# Side-chain replacements in an antibody Fv against KilA-N domain-containing protein 313L

The surface of KilA-N domain-containing protein 313L covered by the binder was largely helical, with a short stretch of loop near the start of the chain. The binder was an antibody Fv. All structures and binding effects described here were predicted by computation, and none was measured.

Target sequence: MDTSAFIDVCYEQIKDHYWYGSLGDFKLIINRNTGRFNATKLCNDGGKVFENWYRNKKTKKLIEYYRHHNNDFIEMKKENKDDIDTPIISGTYLPEELILSLALWISQDIFDRFYKIVRSYFV

Starting Fv: VH: QVQLVESGGGVVQPGRSLRLSCAASGFTLSLYSTHWIRQSPGKGLEWVAIILFMLDFTYYADSVKGRFTISRDNSKNTLYLQMNSLRAEDTAVYYCAKNKNAFSLLYFYLDVWGQGTTVTVSS VL: DIQMTQSPSTLSTSVGDRVTITCRASQSIRKHLAWYQQKPGKAPKLLIYKASSLESGVPSRFSGSGSGTEFTLTISSLQPDDFATYYCQQAYRGLTFGQGTKLEIK

Modelled complex:
Amino acid sequence: MDTSAFIDVCYEQIKDHYWYGSLGDFKLIINRNTGRFNATKLCNDGGKVFENWYRNKKTKKLIEYYRHHNNDFIEMKKENKDDIDTPIISGTYLPEELILSLALWISQDIFDRFYKIVRSYFV
Amino acid sequence: QVQLVESGGGVVQPGRSLRLSCAASGFTLSLYSTHWIRQSPGKGLEWVAIILFMLDFTYYADSVKGRFTISRDNSKNTLYLQMNSLRAEDTAVYYCAKNKNAFSLLYFYLDVWGQGTTVTVSS
Amino acid sequence: DIQMTQSPSTLSTSVGDRVTITCRASQSIRKHLAWYQQKPGKAPKLLIYKASSLESGVPSRFSGSGSGTEFTLTISSLQPDDFATYYCQQAYRGLTFGQGTKLEIK
Repeated sequence: MDTSAFIDVCYEQIKDHYWYGSLGDFKLIINRNTGRFNATKLCNDGGKVFENWYRNKKTKKLIEYYRHHNNDFIEMKKENKDDIDTPIISGTYLPEELILSLALWISQDIFDRFYKIVRSYFV
Repeated sequence: QVQLVESGGGVVQPGRSLRLSCAASGFTLSLYSTHWIRQSPGKGLEWVAIILFMLDFTYYADSVKGRFTISRDNSKNTLYLQMNSLRAEDTAVYYCAKNKNAFSLLYFYLDVWGQGTTVTVSS
Repeated sequence: DIQMTQSPSTLSTSVGDRVTITCRASQSIRKHLAWYQQKPGKAPKLLIYKASSLESGVPSRFSGSGSGTEFTLTISSLQPDDFATYYCQQAYRGLTFGQGTKLEIK
């Protein structure tokens, strides 16, 4: 947790361990306990539907490769959507390792925003 | 099992060029950010260049920018360092190294290193 | 640029001693620090990542601690195999290595 890249970008608590994080001009919802991000929201912000990415054969192969080569499995956590007070935290949360693959699938613009952040770590 | 092997070092005159190779086995090179690191008695360990996983984005230390080019041939699972306009201060043992985690773009920890190849630049 | 300064430059010590090596960063790097061991003629070997996480296969007598700007590597009971040069590396913004600490037999 303390060493997740998403901890560096969190700026505003929403509820419990769910926080807004800023990556350039882009606004993420991050579970600070797990370091996972709300992939449903990221897709919606980019005009895409998360389930289409998840059903893609390329995505299924990527996730399976990750399970075989890394100790951490890809854990999707569906946040319960019955939280009347804070429905914005609802969605499927993915580990940070998948953000670049998802961003590239969504659009060049979202990918370029993440690239600017990565580049700033070398300037 | 997981292994990196550098080659291509040698003795060259200032102003000349040299190409280093780093053959990877036991893992898919393009799934990891990979680096060139050099070591000399005067400067110790010095990061030289990185190529990020998947997208071939490259970054260089200021001391080599414009003269050195890192590249990757995925079909040969091999990393390269093209070194042009060599100077005496480029004299070092050159290592290739991989980042510990696949798919990581930030916070690099180098878990596998090659044995090194020696570059000597002298009149 | 984030500068990494190690101390001491050389440490003479005996088998069985407790050894502490210090690494200081010129600005906060949170916990983004690695420690490497290097023996003559060989490449560096990763010991510690994320300031305190032990790499697989590294003996438990090695430990790391610290955050922000000050970090330590501790060897609780020095073994003959531990005589080497030790480097820290910041992983927060790019990669910068310390100049090394040579651990010598007394």

Heavy- and light-chain residues carry the prefixes H: and L:, and target residues carry none. Numbering runs sequentially along each chain rather than by an antibody scheme. Each trial was built on and compared with the reference, the best design up to that point. The first reference was the starting Fv, which could not be placed reliably on the target.

## Trial 1: H:I50R

Arginine replaced H:I50, a CDR-H2 residue with no assignable contacts. The variant scored below the reference and was discarded. Its placement was also uncertain, so any cost of exchanging a hydrophobic side chain for a long, charged one remained conjecture.

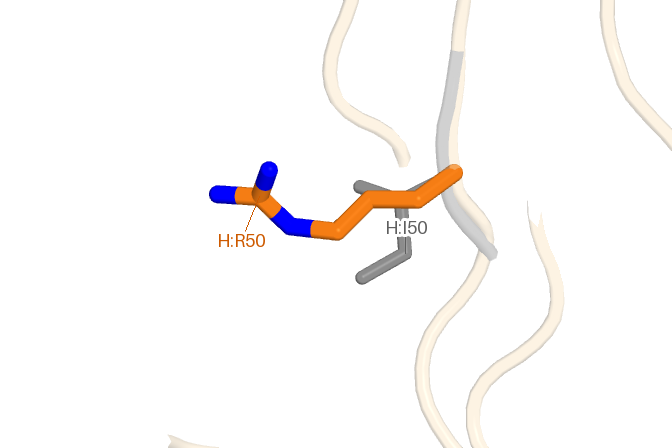
H:I50R with the old binder overlaid on the new pose, the old side chain gray and the new orange, and no target residue (otherwise blue) near enough to draw. Here and below, any dashes link polar atoms that lie close in one sampled model; some don't hold up in repeat predictions, and the text doesn't count them.

## Trial 2: L:K50E

The charge of L:K50 in CDR-L2, whose partners were unknown, was reversed. This replacement was predicted to impair binding and was dropped. No dependable pose emerged to explain why.

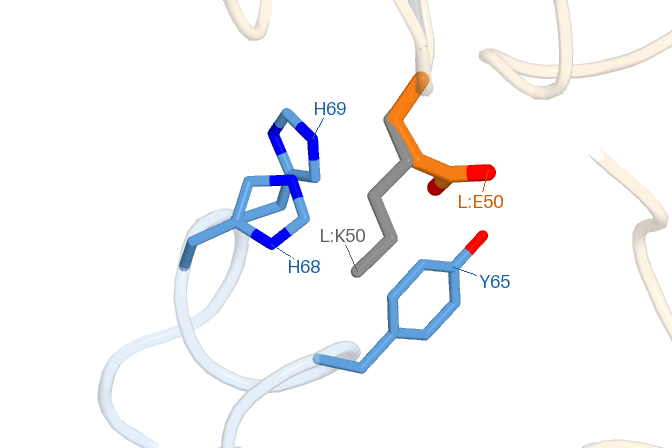
L:K50E with target Y65, H68 and H69, the old binder overlaid on the new pose.

## Trial 3: H:I50L/L:K50V

Leucine replaced H:I50 and valine replaced L:K50, neither having defined contacts. The pair scored below the reference and was set aside. The complex stayed unresolved, and the two effects could not be separated.

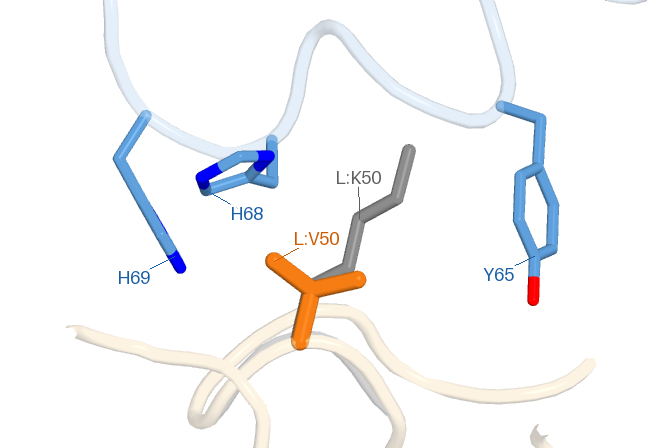
L:K50V in an overlay of the two binders, with target Y65, H68 and H69.

## Trial 4: H:A102S

Serine added a hydroxyl to H:A102 in CDR-H3, whose surroundings were undetermined. Predicted binding was impaired, so alanine stayed. Polarity may have been unwelcome here, although no trustworthy contacts supported that inference.

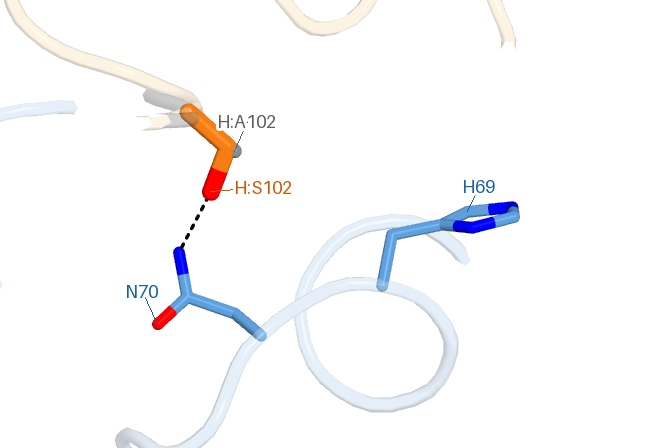
H:A102S in overlay, with target H69 and N70.

## Trial 5: H:F57V

The ring of H:F57 in CDR-H2, with no established partner, gave way to valine. The variant scored about level with the reference and was not adopted. H:V57 lay against target Y115 in the new model, but this contact brought no evident advantage.

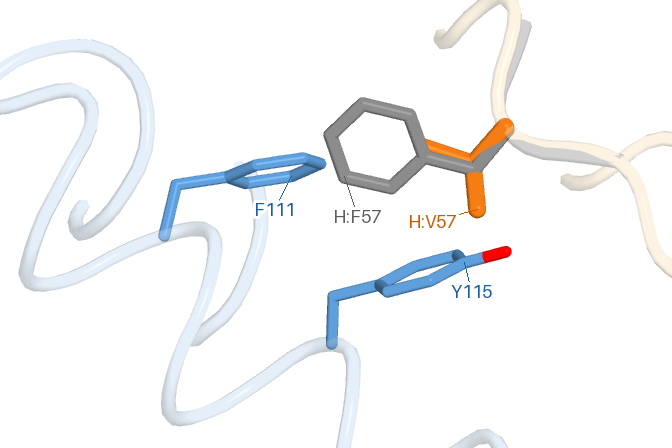
H:F57V in overlay, with target F111 and Y115.

## Trial 6: L:G94W

Tryptophan replaced L:G94 in CDR-L3, another residue without known contacts. The design scored below the reference, and glycine was kept. Added bulk or lost backbone freedom might have been responsible, but the pose was too uncertain to tell.

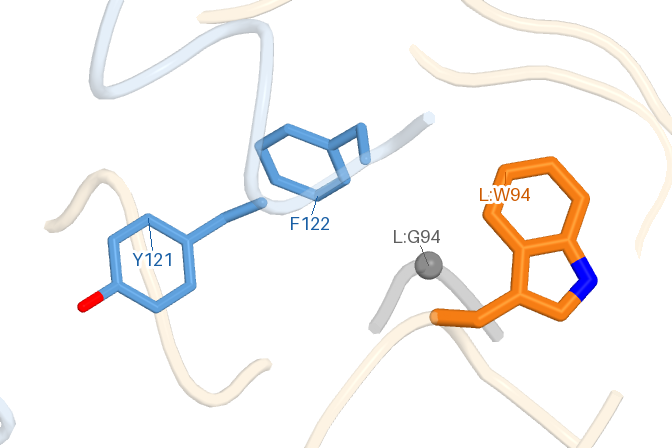
L:G94W with target Y121 and F122.

## Trial 7: H:L106I

In CDR-H3, H:L106, whose neighbors were undefined, became its isomer isoleucine. Predicted binding was essentially unchanged, and leucine remained. Placement was still unreliable, so tolerance of a similar hydrophobic side chain was only a tentative reading.

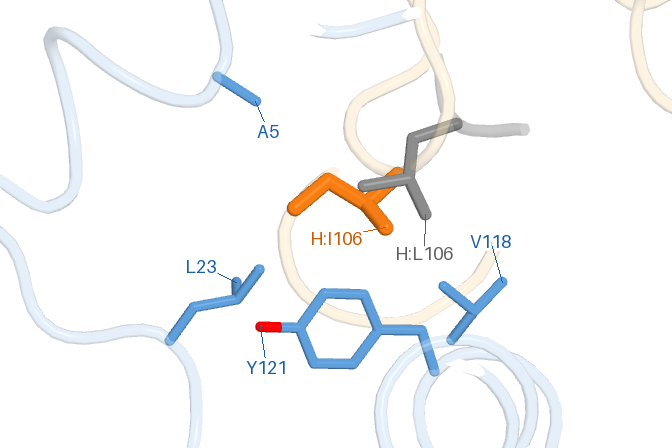
H:L106I with target A5, L23, V118 and Y121.

## Trial 8: H:F57Y/L:K50E

This trial added a hydroxyl to H:F57 and again reversed the charge of L:K50, both without assigned partners. Together the replacements were predicted to impair binding, and neither was kept. No credible pose resulted. Because L:K50E had been unfavorable alone, the loss could not be attributed to tyrosine.

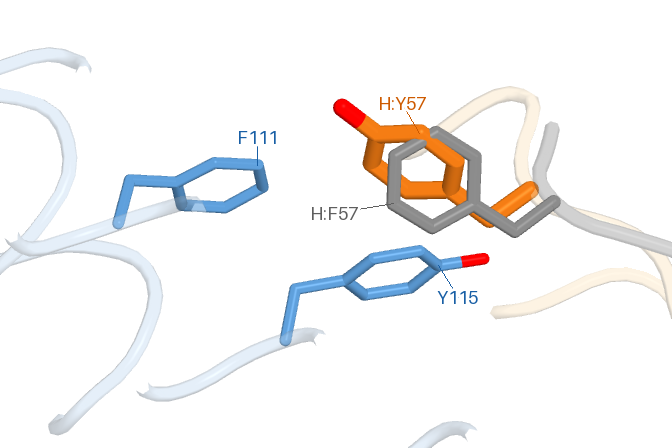
H:F57Y with target F111 and Y115.

## Trial 9: H:L106D/L:R30Y

Aspartate replaced H:L106, and tyrosine replaced L:R30 in CDR-L1, both at positions with unknown contacts. The combination scored below the reference and was abandoned. It removed a hydrophobic side chain and a positive charge, and no settled pose showed which mattered.

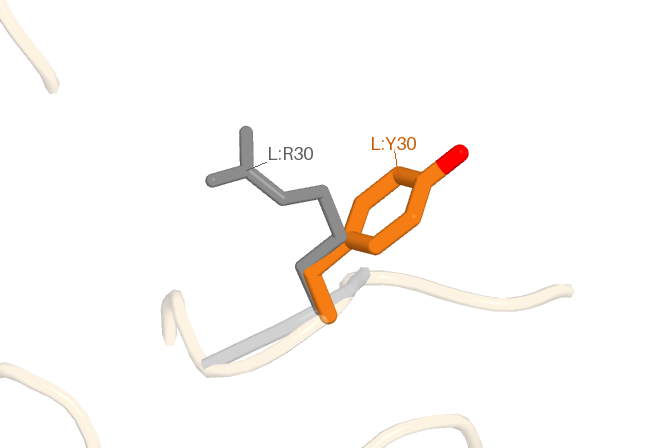
L:R30Y in overlay, with no target residue close enough to appear.

## Trial 10: L:K50D

L:K50, still without a defined partner, became aspartate. The variant scored below the reference, which stood, and it could not be positioned reliably. Every design lacking this lysine had fared worse, suggesting that its positive charge was useful.

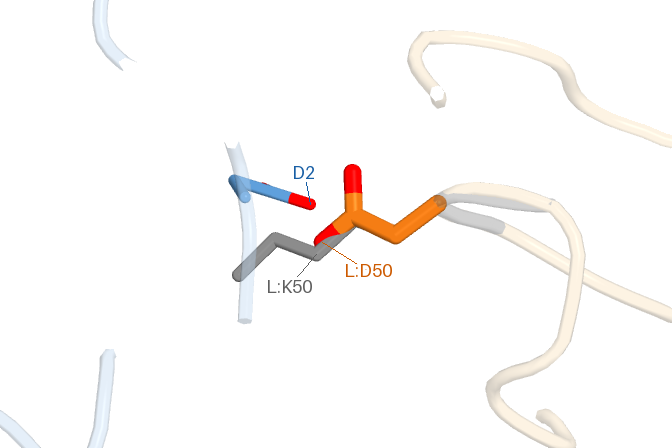
L:K50D in overlay, with target D2.

## Trial 11: H:Y59F

Phenylalanine removed the hydroxyl of H:Y59 in CDR-H2, whose contacts were undetermined. The replacement was predicted to improve binding, and this design became the reference. The Fv now took a definable pose, with H:F59 against target Y115, R119 and F122. These residues lay on successive turns of one helical face, where aromatic rings and the aliphatic stem of arginine plausibly suited a wholly nonpolar ring better than one bearing a hydroxyl.

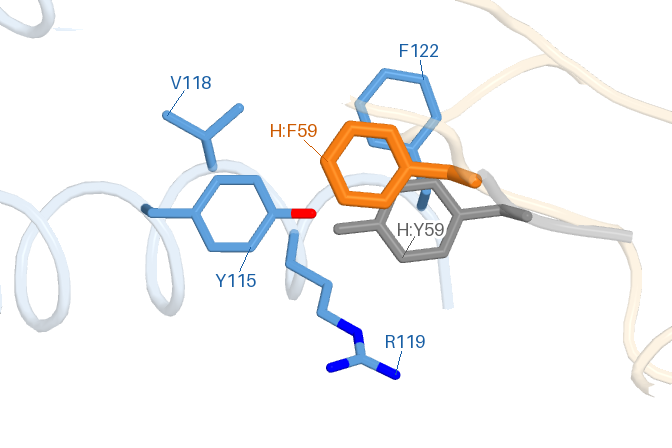
H:Y59F with target Y115, V118, R119 and F122.

## Trial 12: H:F57W

In the new reference, H:F57 rested against target F111 and Y115. With tryptophan in its place, the design scored far above the reference and succeeded it.

H:W57 kept both partners and also reached L100 and V118. Elsewhere, H:F59 gained contact with V118 and L:H32 formed a hydrogen bond to D8, while L:R30 lost its hydrogen bond to the D2 backbone. The larger indole probably filled this hydrophobic patch more completely. Valine had been neutral in the starting Fv, however, so the outcomes did not simply track size.

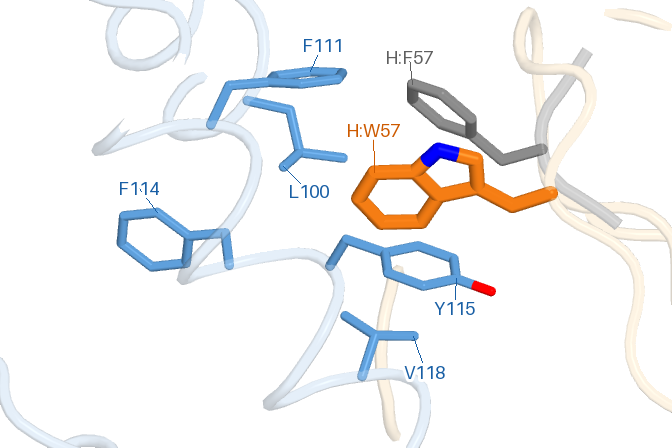
H:F57W with target L100, F111, F114, Y115 and V118.

## Trial 13: H:Y32F/H:A102I

Phenylalanine replaced H:Y32 in CDR-H1, which only grazed target H69, and isoleucine replaced H:A102, whose backbone was hydrogen-bonded to N70. The pair scored above the reference and was carried forward.

H:F32 now packed against H69. H:I102 preserved the backbone bond and added contacts with Y65, Y66 and H69. H:M54 also met L62, whereas H:L31 lost contact with H69. Better nonpolar coverage of these rings was a likely reason, consistent with the poorer result for H:A102S, but neither replacement was tested alone.

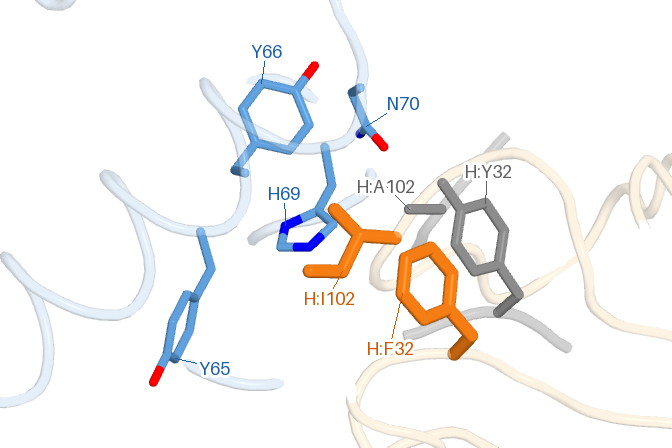
H:Y32F/H:A102I with target Y65, Y66, H69 and N70.

## Trial 14: H:N101K

H:N101 in CDR-H3, which lay against target N70, became lysine. Predicted binding hardly moved, and the reference stood. The lysine formed salt bridges with E96 and E97 and packed against E97, but H:F103 lost contact with Y66, and H:L106 with V118. The new charge pairing may have been offset by that lost packing.

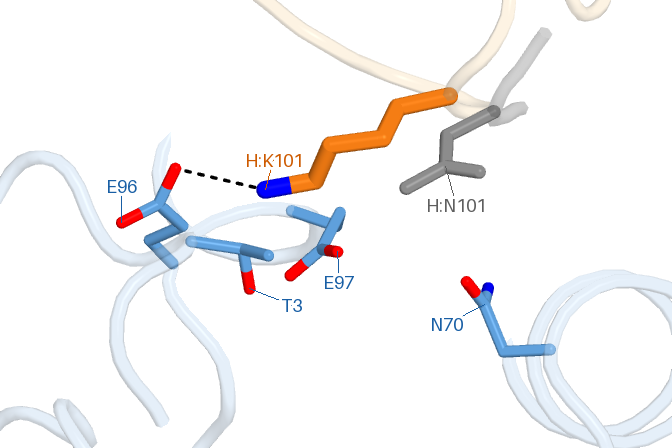
H:N101K with target T3, N70, E96 and E97.

## Trial 15: H:S104K

Lysine replaced H:S104, a CDR-H3 residue in marginal contact with target E97. The variant scored on a par with the reference and was not retained. H:K104 formed a salt bridge with E96, which perhaps repaid little more than the cost of desolvating the charges and ordering a flexible side chain.

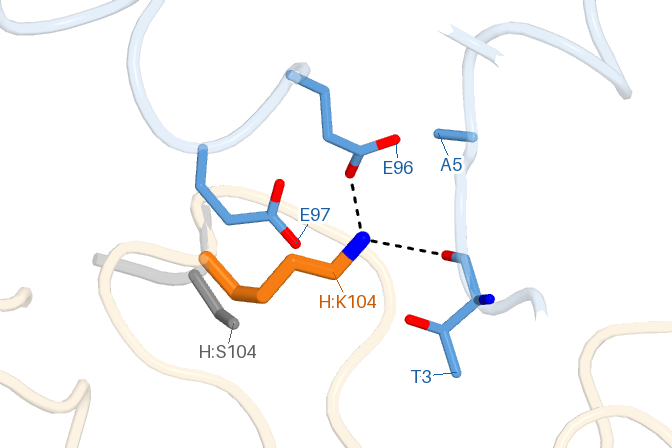
H:S104K with target T3, A5, E96 and E97.

## Trial 16: H:Y107D

H:Y107 in CDR-H3, which contacted target A5 and hydrogen-bonded to D8, was exchanged for aspartate. This left predicted binding about the same, and tyrosine stayed. H:D107 merely brushed T3, but H:L106 gained contact with A5 and L:K50 formed a salt bridge with D2. These adjustments may have compensated for the missing tyrosine.

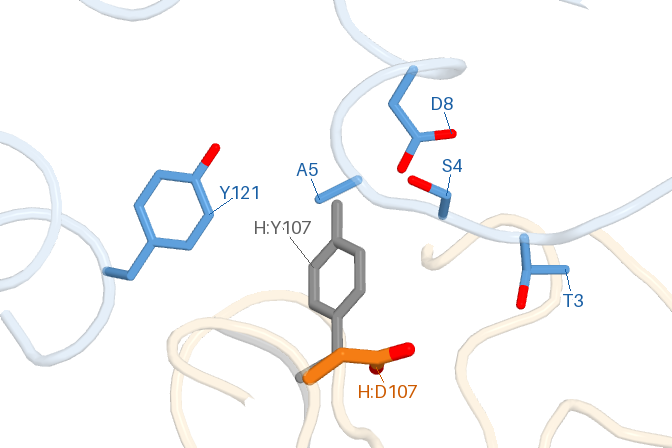
H:Y107D with target T3, S4, A5, D8 and Y121.

## Trial 17: H:F59L

Leucine replaced H:F59, which spanned target Y115, V118, R119 and F122. The replacement was predicted to impair binding and was rejected. H:L59 held R119 and F122 but no longer reached Y115 or V118. Since tyrosine had also been inferior, the site appeared to prefer the breadth of a ring without a hydroxyl.

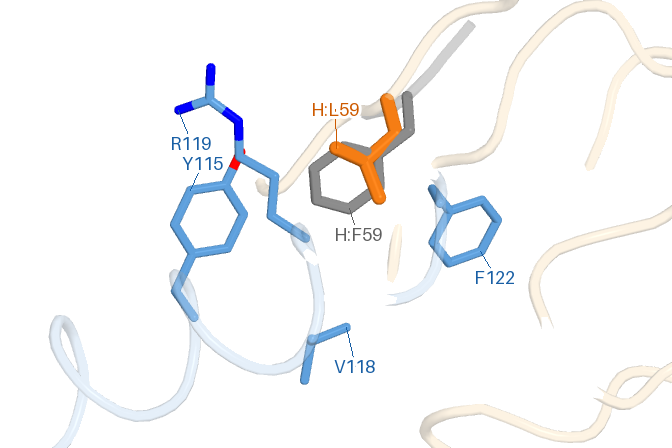
H:F59L with target Y115, V118, R119 and F122.

## The design carrying H:Y32F/H:F57W/H:Y59F/H:A102I

The best design overall came from trial 13. It scored far above the starting Fv, and its interface was predicted with moderate confidence.

Final Fv: VH: QVQLVESGGGVVQPGRSLRLSCAASGFTLSLFSTHWIRQSPGKGLEWVAIILFMLDWTFYADSVKGRFTISRDNSKNTLYLQMNSLRAEDTAVYYCAKNKNIFSLLYFYLDVWGQGTTVTVSS VL: DIQMTQSPSTLSTSVGDRVTITCRASQSIRKHLAWYQQKPGKAPKLLIYKASSLESGVPSRFSGSGSGTEFTLTISSLQPDDFATYYCQQAYRGLTFGQGTKLEIK

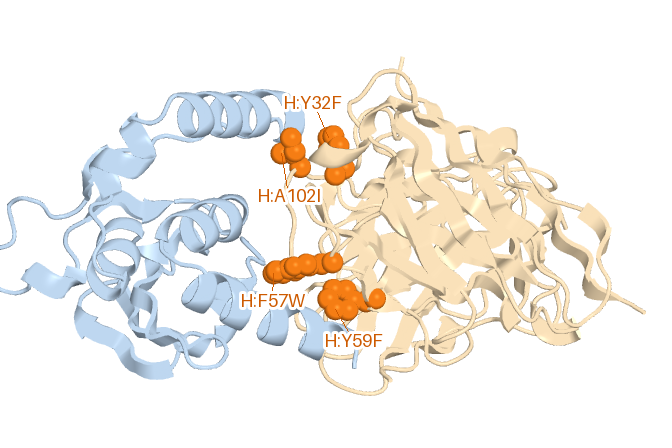
The whole final complex, with the target pale blue, the binder pale orange and the side chains that differ from the start as orange spheres.

The predictions favored broad nonpolar coverage of the target's helices, mainly by the heavy chain. The clearest preferences were H:W57, whose large ring covered L100, F111, F114, Y115 and V118, and H:F59, whose unsubstituted ring lay along the face from Y115 to F122. Hydrophobic H:F32 and H:I102 were favored as a pair at the patch formed by Y65, Y66 and H69.

Other positions were supported chiefly by modelled contacts. H:F103, H:L105 and H:L106 extended the hydrophobic surface, and H:W47, H:I50 and H:F108 gathered around F122. Polar contacts came from L:R30, L:H32 and H:Y107 at D8, and from backbone hydrogen bonds joining H:I102 to N70 and L:G94 to Y121.

The predictions argued against tyrosine or leucine in place of H:F59. With less structural support, they also disfavored H:I50R, H:A102S, L:G94W and acidic replacements of L:K50. Added salt bridges to E96 and E97 brought no net benefit, and predicted binding improved instead with aromatic and branched side chains fitted to the helical surface.